# Recognition of STN1 by a helical minibinder

The target was CST complex subunit STN1 from the grasses (Poaceae).

Target sequence: MDSLHLVHVKLLAADLLSLASRHTSPPSFARCGRTVARAEVVGVVVSRDRREKFLRFLVDDGTGCVPCILWLNHQYLNANDSSSRASDSDPTAEMALKMSELVSLGTLLRVRGRIVLYRGAIQIAVRDVVLEKDPNVEVLHWLQCVHMAKECYDLQPPSA

Starting binder: MKDIEDLSREELLEEFFERVEKFRERYGSRSGDGFVRRLKEKFKEDPERGYDLAYELVKVFREL

Predicted complex (target, then binder):
């Protein structure tokens, strides 16, 4: 088994939202011919919408806005997600509530989670949220993402 | 194009913002203008650390 299924890949929003979808069960995603199952993004919360079952928010990292969904109860994942059973990486209800309190407009967050499709659109099913104290983390994340993606840019020239 | 070591701090930051904007344009308008304003505020808050990161990012961008 390839350990890439367990790794949160650092991605800019533009790269995440452009991932090639494989129509498998469950859906999988690829970048430069490599499977990408989990993502880590860093950016500022620019919208949030709290509902009974979930908190949905957008994270803006300068290259795009990543939709993130934080399920507020583990039972909601099992009842409302057409994918398989709840993942080991999904938060408990207690963890989800604590994390939901970190998600405020204008805050800089690191978000990690599973890459999922919802109505044909890519989003992150949140595993964890970290409030980033150092405002330079946003630029550092950019550096890490661009540095890691350099091989992809060399192998995937713009196509007509 | 000057070697990166020869850039003044002002010249480095000009190139940094130019390359960040050029990179964003590659993917279209997927993000609002608030990002550039946030970066400028960050450089005011911690200029030495911001400069160091900008330097490294420009190095990587020059190789793309």
């Amino acid at each position: 088994m390839d350990s890439l299924h367990l790794v949160h890949v650092k991605l800019l929003a533009a790269d995440l939202l452009s991932l090639a979808s494989r129509h498998t069960s469950p859906p999988s995603f690829a970048r430069c011919g490599r499977t990408v199952a989990r993502a880590e993004v860093v950016g500022v919360v620019v919208s949030r919408d709290r509902r009974e079952k979930f908190l949905r928010f957008l994270v803006d990292d300068g290259t795009g806005c990543v939709p993130c969904i934080l399920w507020l109860n583990h039972q909601y994942l099992n009842a409302n997600d057409s994918s398989s059973r709840a993942s080991d990486s999904d938060p408990t209800a207690e963890m989800a509530l604590k994390m939901s309190e970190l998600v405020s407009l204008g805050t800089l967050l690191r978000v990690r989670g599973r890459i999922v499709l919802y109505r044909g659109a890519i989003q992150i099913a949140v595993r964890d949220v970290v409030l980033e104290k150092d405002p330079n983390v946003e630029v550092l994340h950019w550096l890490q993402c661009v540095h890691m993606a350099k091989e992809c840019y060399d192998l995937q020239p713009p196509s007509a | 194009m000057k070697d990166i070591e020869d850039l003044s701090r002002e010249e480095l930051l000009e190139e940094f913002f130019e390359r960040v904007e050029k990179f964003r344009e590659r993917y279209g308008s997927r993000s609002g203008d608030g990002f550039v304003r946030r970066l400028k505020e960050k450089f005011k808050e911690d200029p030495e650390r911001g400069y160091d990161l900008a330097y490294e990012l420009v190095k990587v961008f020059r190789e793309l």

All structures and outcomes here were computed, and none was checked against a measurement of binding.

## Contacts along the binder's helices

The first design combined R24Q with L53F, and predicted affinity fell. In the starting binder, which served as the baseline, Arg24 hydrogen-bonded to the backbone of target Gly62 and lay against Trp142. Binder Leu53 fitted against target Asn136, Val139 and Leu140. Glutamine has less reach and phenylalanine needs more room, but no reliable pose emerged to show which mattered.

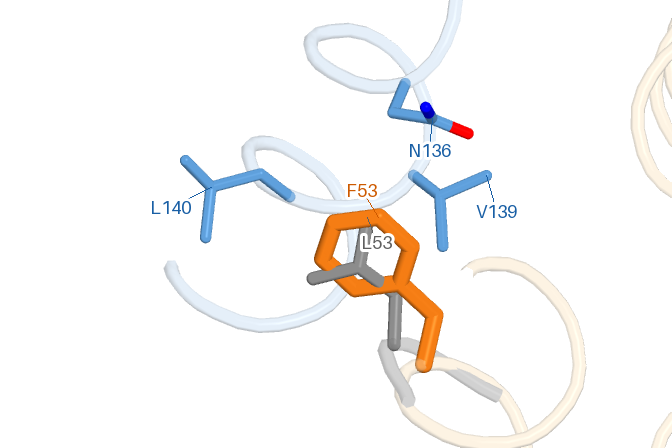
L53F beside target Asn136, Val139 and Leu140, with the old side chain gray, the new one orange and target residues blue. Each close-up shows one of several predicted models, with close polar atoms joined by dashes; the discussion ignores those that don't recur across predictions.

With R38P and E56L, predicted affinity dropped steeply. Arg38, in the binder's second helix, had touched target Val44 and formed a salt bridge with Glu138, while Glu56 in the third rested on target Leu143. The variant could not be placed with confidence. Proline cannot form that bridge and tends to disrupt helices, making it the likelier cause, though it was not tested alone.

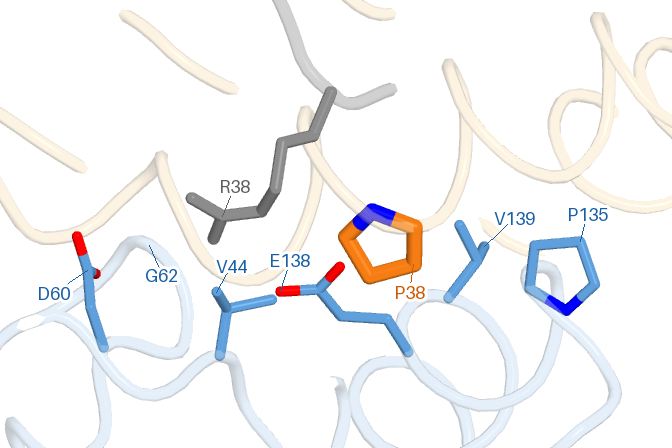
R38P laid onto the baseline pose, near target Val44, Pro135 and Glu138.

E63K and L64Y, at the binder's C-terminus, lowered predicted affinity. Glu63 had formed a salt bridge with target Lys150, which the like-charged Lys63 only grazed. Tyr64 kept the leucine's contact with Lys150 and added a hydrogen bond to its backbone, but lost target Tyr153. The new bond apparently did not make up for these losses.

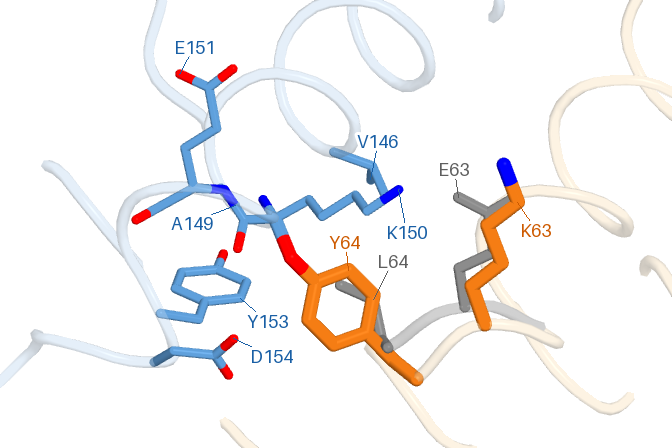
L64Y and E63K near target Lys150 and Tyr153.

Predicted affinity also declined with R49N and L64D, and the binder's position became uncertain. Arg49, in its third helix, had paired with target Asp134 and touched Asn136, while Leu64 lay against target Lys150 and Tyr153. Asparagine cannot supply the positive charge, and aspartate offers little nonpolar surface, so either replacement could have contributed.

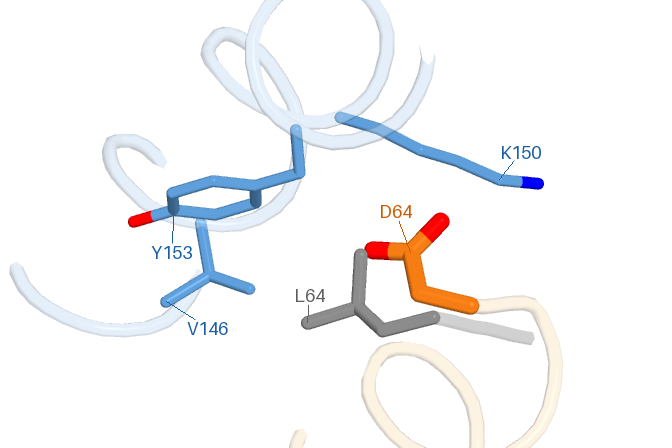
L64D laid onto the baseline pose, with target Val146, Lys150 and Tyr153.

The next design carried R49Y and L57F, and predicted affinity fell sharply. Tyrosine removed the charge that binder Arg49 had offered target Asp134. Phenylalanine put a rigid ring where Leu57, in the third helix, had fitted against target Trp142 and Leu143. Crowding was plausible, but without a dependable pose it remained a guess. The starting binder stayed the baseline.

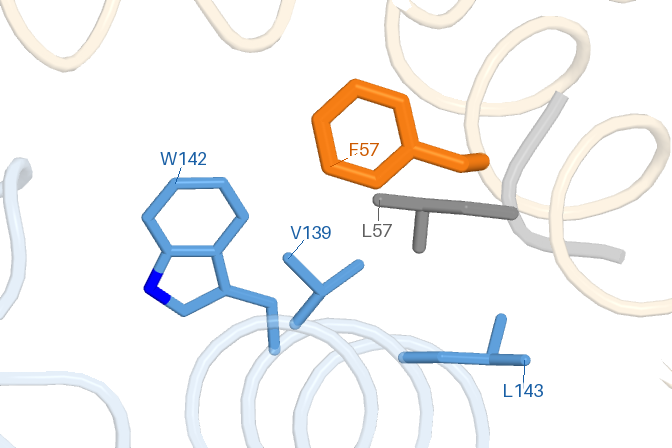
L57F beside target Val139, Trp142 and Leu143.

## The Pro135 edge and the binder's loops

K42Q alone raised predicted affinity. Lys42, in the binder's second helix, had touched target Pro135, hydrogen-bonded to its backbone and formed a salt bridge with Glu138. In this model Gln42 retained only the packing against Pro135, so the contacts did not explain the gain. Binder Arg38 offered Glu138 another partner, which may have made the lysine dispensable. K42Q entered the baseline.

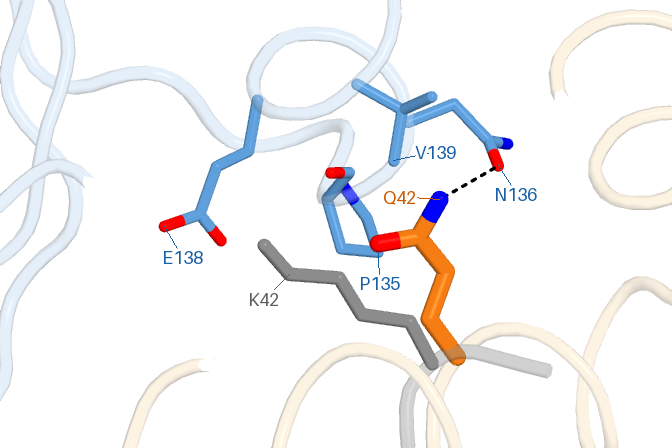
K42Q with target Pro135, Asn136, Glu138 and Val139.

Adding S31T and F61L brought another rise in predicted affinity. In the loop after the binder's first helix, Thr31 preserved the serine's hydrogen bond to target Asp60 and added packing against Asp60 and Gly64, plausibly through its extra methyl group. Leu61, in the third helix, kept target Val146 but gave up Trp142. Elsewhere, binder Gln42 gained a hydrogen bond to the Pro135 backbone, and Leu64 slipped off target Lys150. Both replacements were carried forward, their separate contributions unknown.

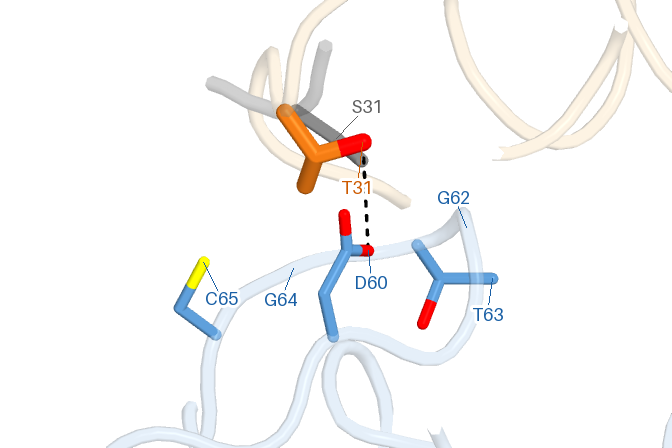
S31T beside target Asp60, Gly62 and Gly64.

S29A with L39A produced a large fall in predicted affinity and no trustworthy pose. Binder Ser29 had made a backbone-to-backbone hydrogen bond with target Thr63, and Leu39 in the second helix had rested on target Val139. Alanine can make the same backbone bond, so any harm at position 29 may have come from losing the hydroxyl or altering the loop's shape.

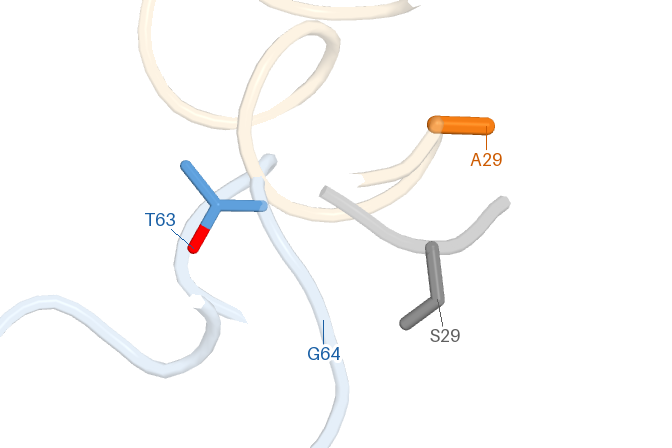
S29A laid onto the baseline pose, near target Thr63 and Gly64.

When L39A was paired with D46E, predicted affinity again plunged, leaving the binding geometry unresolved. Besides shortening the side chain facing target Val139, this design lengthened binder Asp46, a loop residue that had hydrogen-bonded to target Asn136. An extra methylene could have misplaced the carboxylate. Although both designs contained L39A, neither isolated its effect.

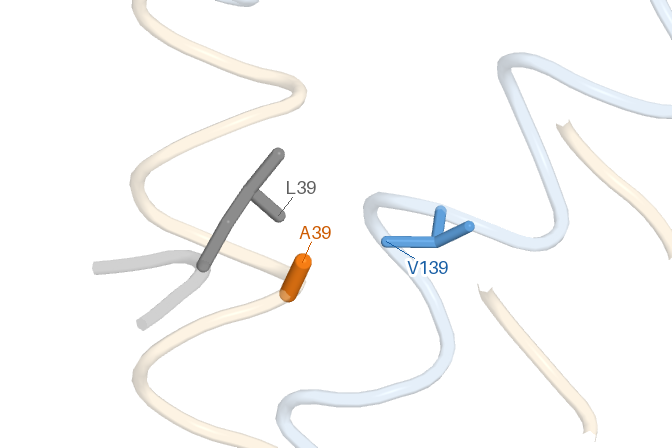
L39A laid onto the baseline pose, opposite target Val139.

Y27K together with T31S reduced predicted affinity. Tyr27, in the binder's first helix, lay against target Pro158 in this baseline. Lys27 instead touched target Ala14 and formed a salt bridge with Asp15, but came close to the target's positively charged Arg31. Binder Ser31 lost Asp60, kept Gly64 and hydrogen-bonded to the Gly62 backbone. Binder Phe23 left target Thr63, Ser29 traded its backbone bond there for packing, and Leu64 regained Lys150. Repulsion or the rearranged loop may have outweighed the new bridge.

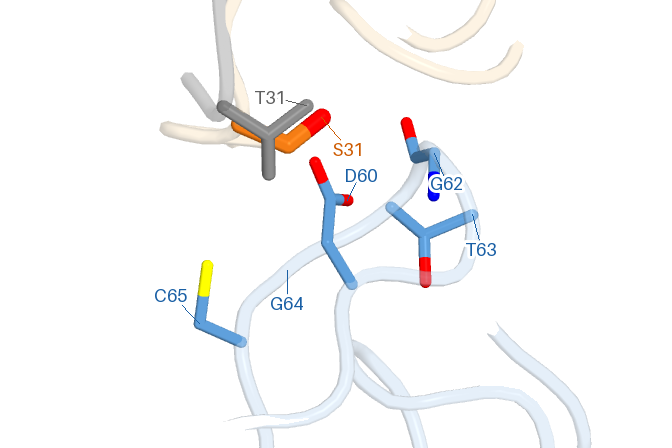
T31S with target Asp60, Gly62, Thr63 and Gly64.

## Around the Val139–Lys150 helix and the neighboring loops

Predicted affinity was far lower with Q42V and E63D, and no convincing pose was found. In the baseline, binder Gln42 hydrogen-bonded to both the target's Pro135 backbone and Glu138, which a valine side chain cannot do. Asp63 kept the charge of binder Glu63 but had less reach toward target Lys150. Both replacements also favor helices less than the residues they displaced.

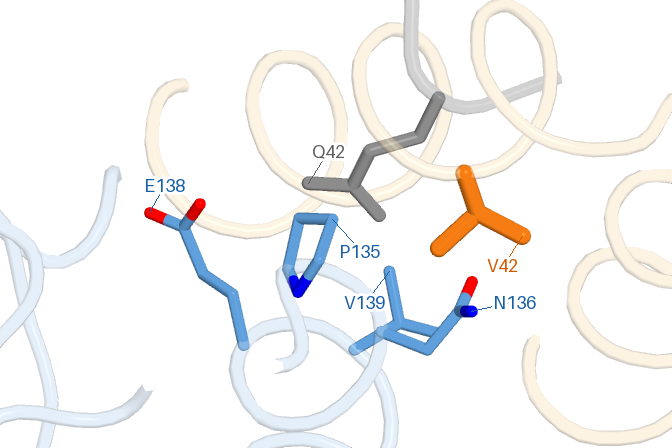
Q42V laid onto the baseline pose, near target Pro135 and Glu138.

A design with L57F and E63Q likewise suffered a steep fall in predicted affinity and could not be positioned reliably. Gln63 lacked the charge for the salt bridge to target Lys150, and Phe57 again brought a ring to the site facing target Trp142 and Leu143. Two declines involving L57F suggested a poor fit, although each also removed a salt bridge.

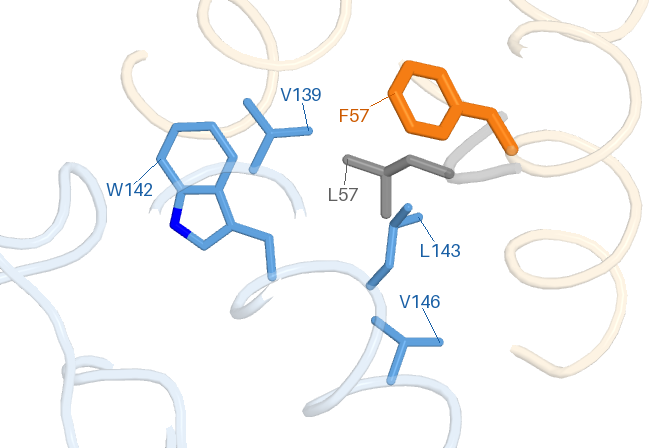
L57F near target Trp142, Leu143 and Val146.

Combining Y27K with L39A increased predicted affinity. Binder Lys27 again exchanged target Pro158 for Ala14 and a salt bridge with Asp15, this time with Thr31 retained and no close approach to target Arg31. Ala39 only brushed target Val139. In the binder's loop, Ser29 packed against target Thr63 and bonded to its backbone in place of the earlier backbone-to-backbone link, while Thr31 gained a bond to the Gly62 backbone. Contacts from binder Phe23 to Thr63 and Gln42 to Glu138 disappeared.

Both replacements joined the baseline. Each had earlier appeared in designs with lower predicted affinity, suggesting that the accompanying changes at binder positions 29, 31 and 46 had mattered.

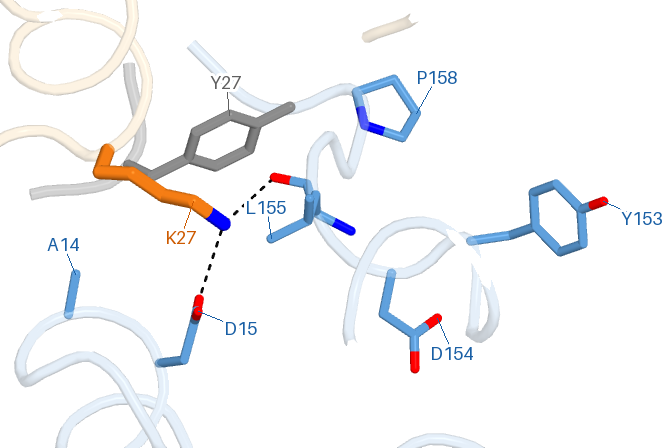
Y27K with target Ala14, Asp15 and Pro158.

G32S, a single replacement in the same binder loop, cut predicted affinity severely. Gly32 had made no steady contact, and Ser32 came only marginally within reach of target Asp60, so the contacts offered little explanation. Glycine permits backbone angles that other residues resist, and the loop may have needed them to present Ser29 and Thr31.

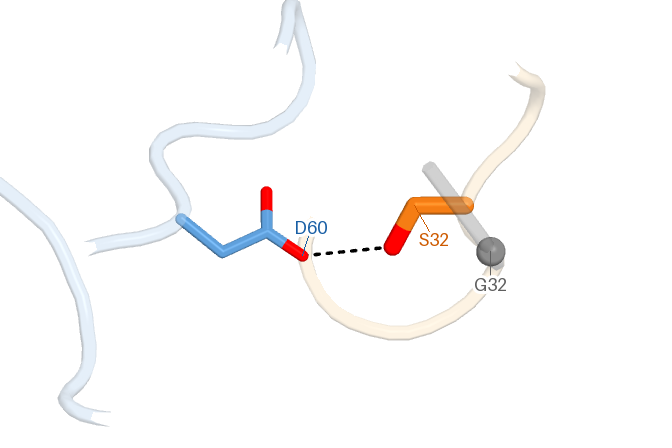
G32S near target Asp60.

Predicted affinity rose with F23Y and L57M. Tyr23, in the binder's first helix, kept target Trp142 and Val146 but lost Leu12. Met57 covered target Trp142 and Leu143, as leucine had. The new contacts arose elsewhere: binder Phe43 met target Val139, and Val60 reached His147 and Lys150. Flexible methionine may have let the helices settle more closely than a rigid ring would, though its effect could not be separated from the tyrosine's. This design became the baseline.

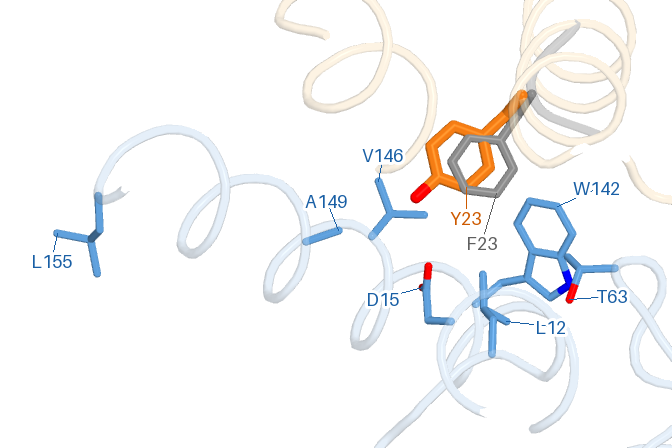
F23Y among target Leu12, Trp142 and Val146.

V60Y and E63W, in the binder's third helix, sent predicted affinity sharply down. Tyr60 kept target His147 and Lys150, added a hydrogen bond to His147 and reached Leu143, but lost the valine's contact with Val146. Trp63 lay against Lys150 without a salt bridge, and binder Leu64 picked up target Ala149. The added contacts apparently could not offset the lost charge pair or the altered fit. Neither replacement was kept.

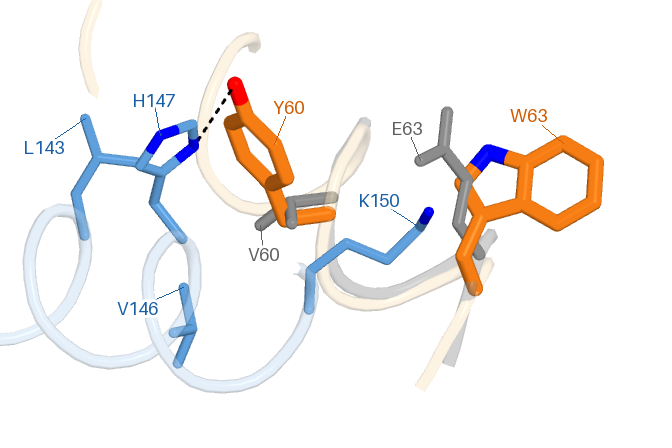
V60Y and E63W beside target Leu143, Val146, His147 and Lys150.

## The resulting interface

The best design carried F23Y, Y27K, S31T, L39A, K42Q, L57M and F61L. Its predicted affinity was far above that of the starting binder, and its interface was modelled with confidence.

Best binder: MKDIEDLSREELLEEFFERVEKYRERKGSRTGDGFVRRAKEQFKEDPERGYDLAYEMVKVLREL

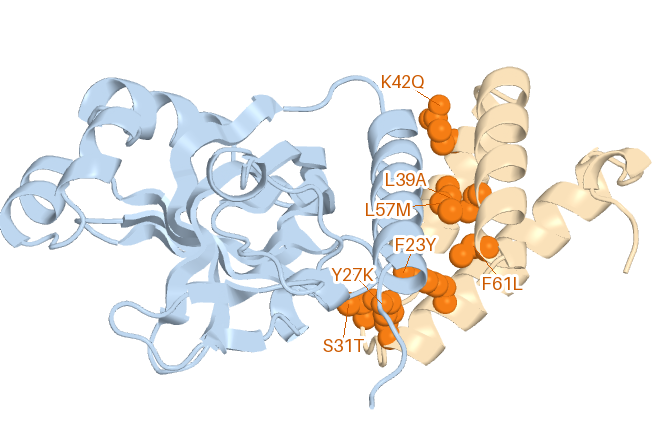
The whole complex, with the target pale blue, the binder pale orange and side chains that differ from the start as orange spheres.

The predictions favored broad, mostly nonpolar coverage of the target helix bearing Val139, Trp142, Leu143 and Val146. Binder Phe16, Val20, Tyr23, Phe35, Phe43, Leu53, Met57, Val60 and Leu61 supplied it. Aromatic rings served at positions 23 and 35, whereas the third helix did best with aliphatic side chains or methionine. Position 39 could be as small as alanine.

Around this core, the models favored long, complementary charges: binder Lys27 for target Asp15, Arg38 for Glu138 and Glu63 for Lys150. Every design that replaced Glu63 had lower predicted affinity, although always alongside another change. Binder Arg24, Ser29 and Thr31 provided hydrogen bonds to the target backbone at Gly62 and Thr63, while Gln42, Asp46 and Arg49 met the edge around Pro135 and Asn136.

The clearest single-residue preferences in the predictions were glutamine over lysine at binder position 42 and glycine over serine at 32. On the weaker evidence of paired replacements, they argued against proline at 38, valine at 42, aromatic bulk at 53, 57 and 60, loss of the arginines at 24 and 49 or the leucine at 64, and even small changes to Ser29, Thr31 and Asp46.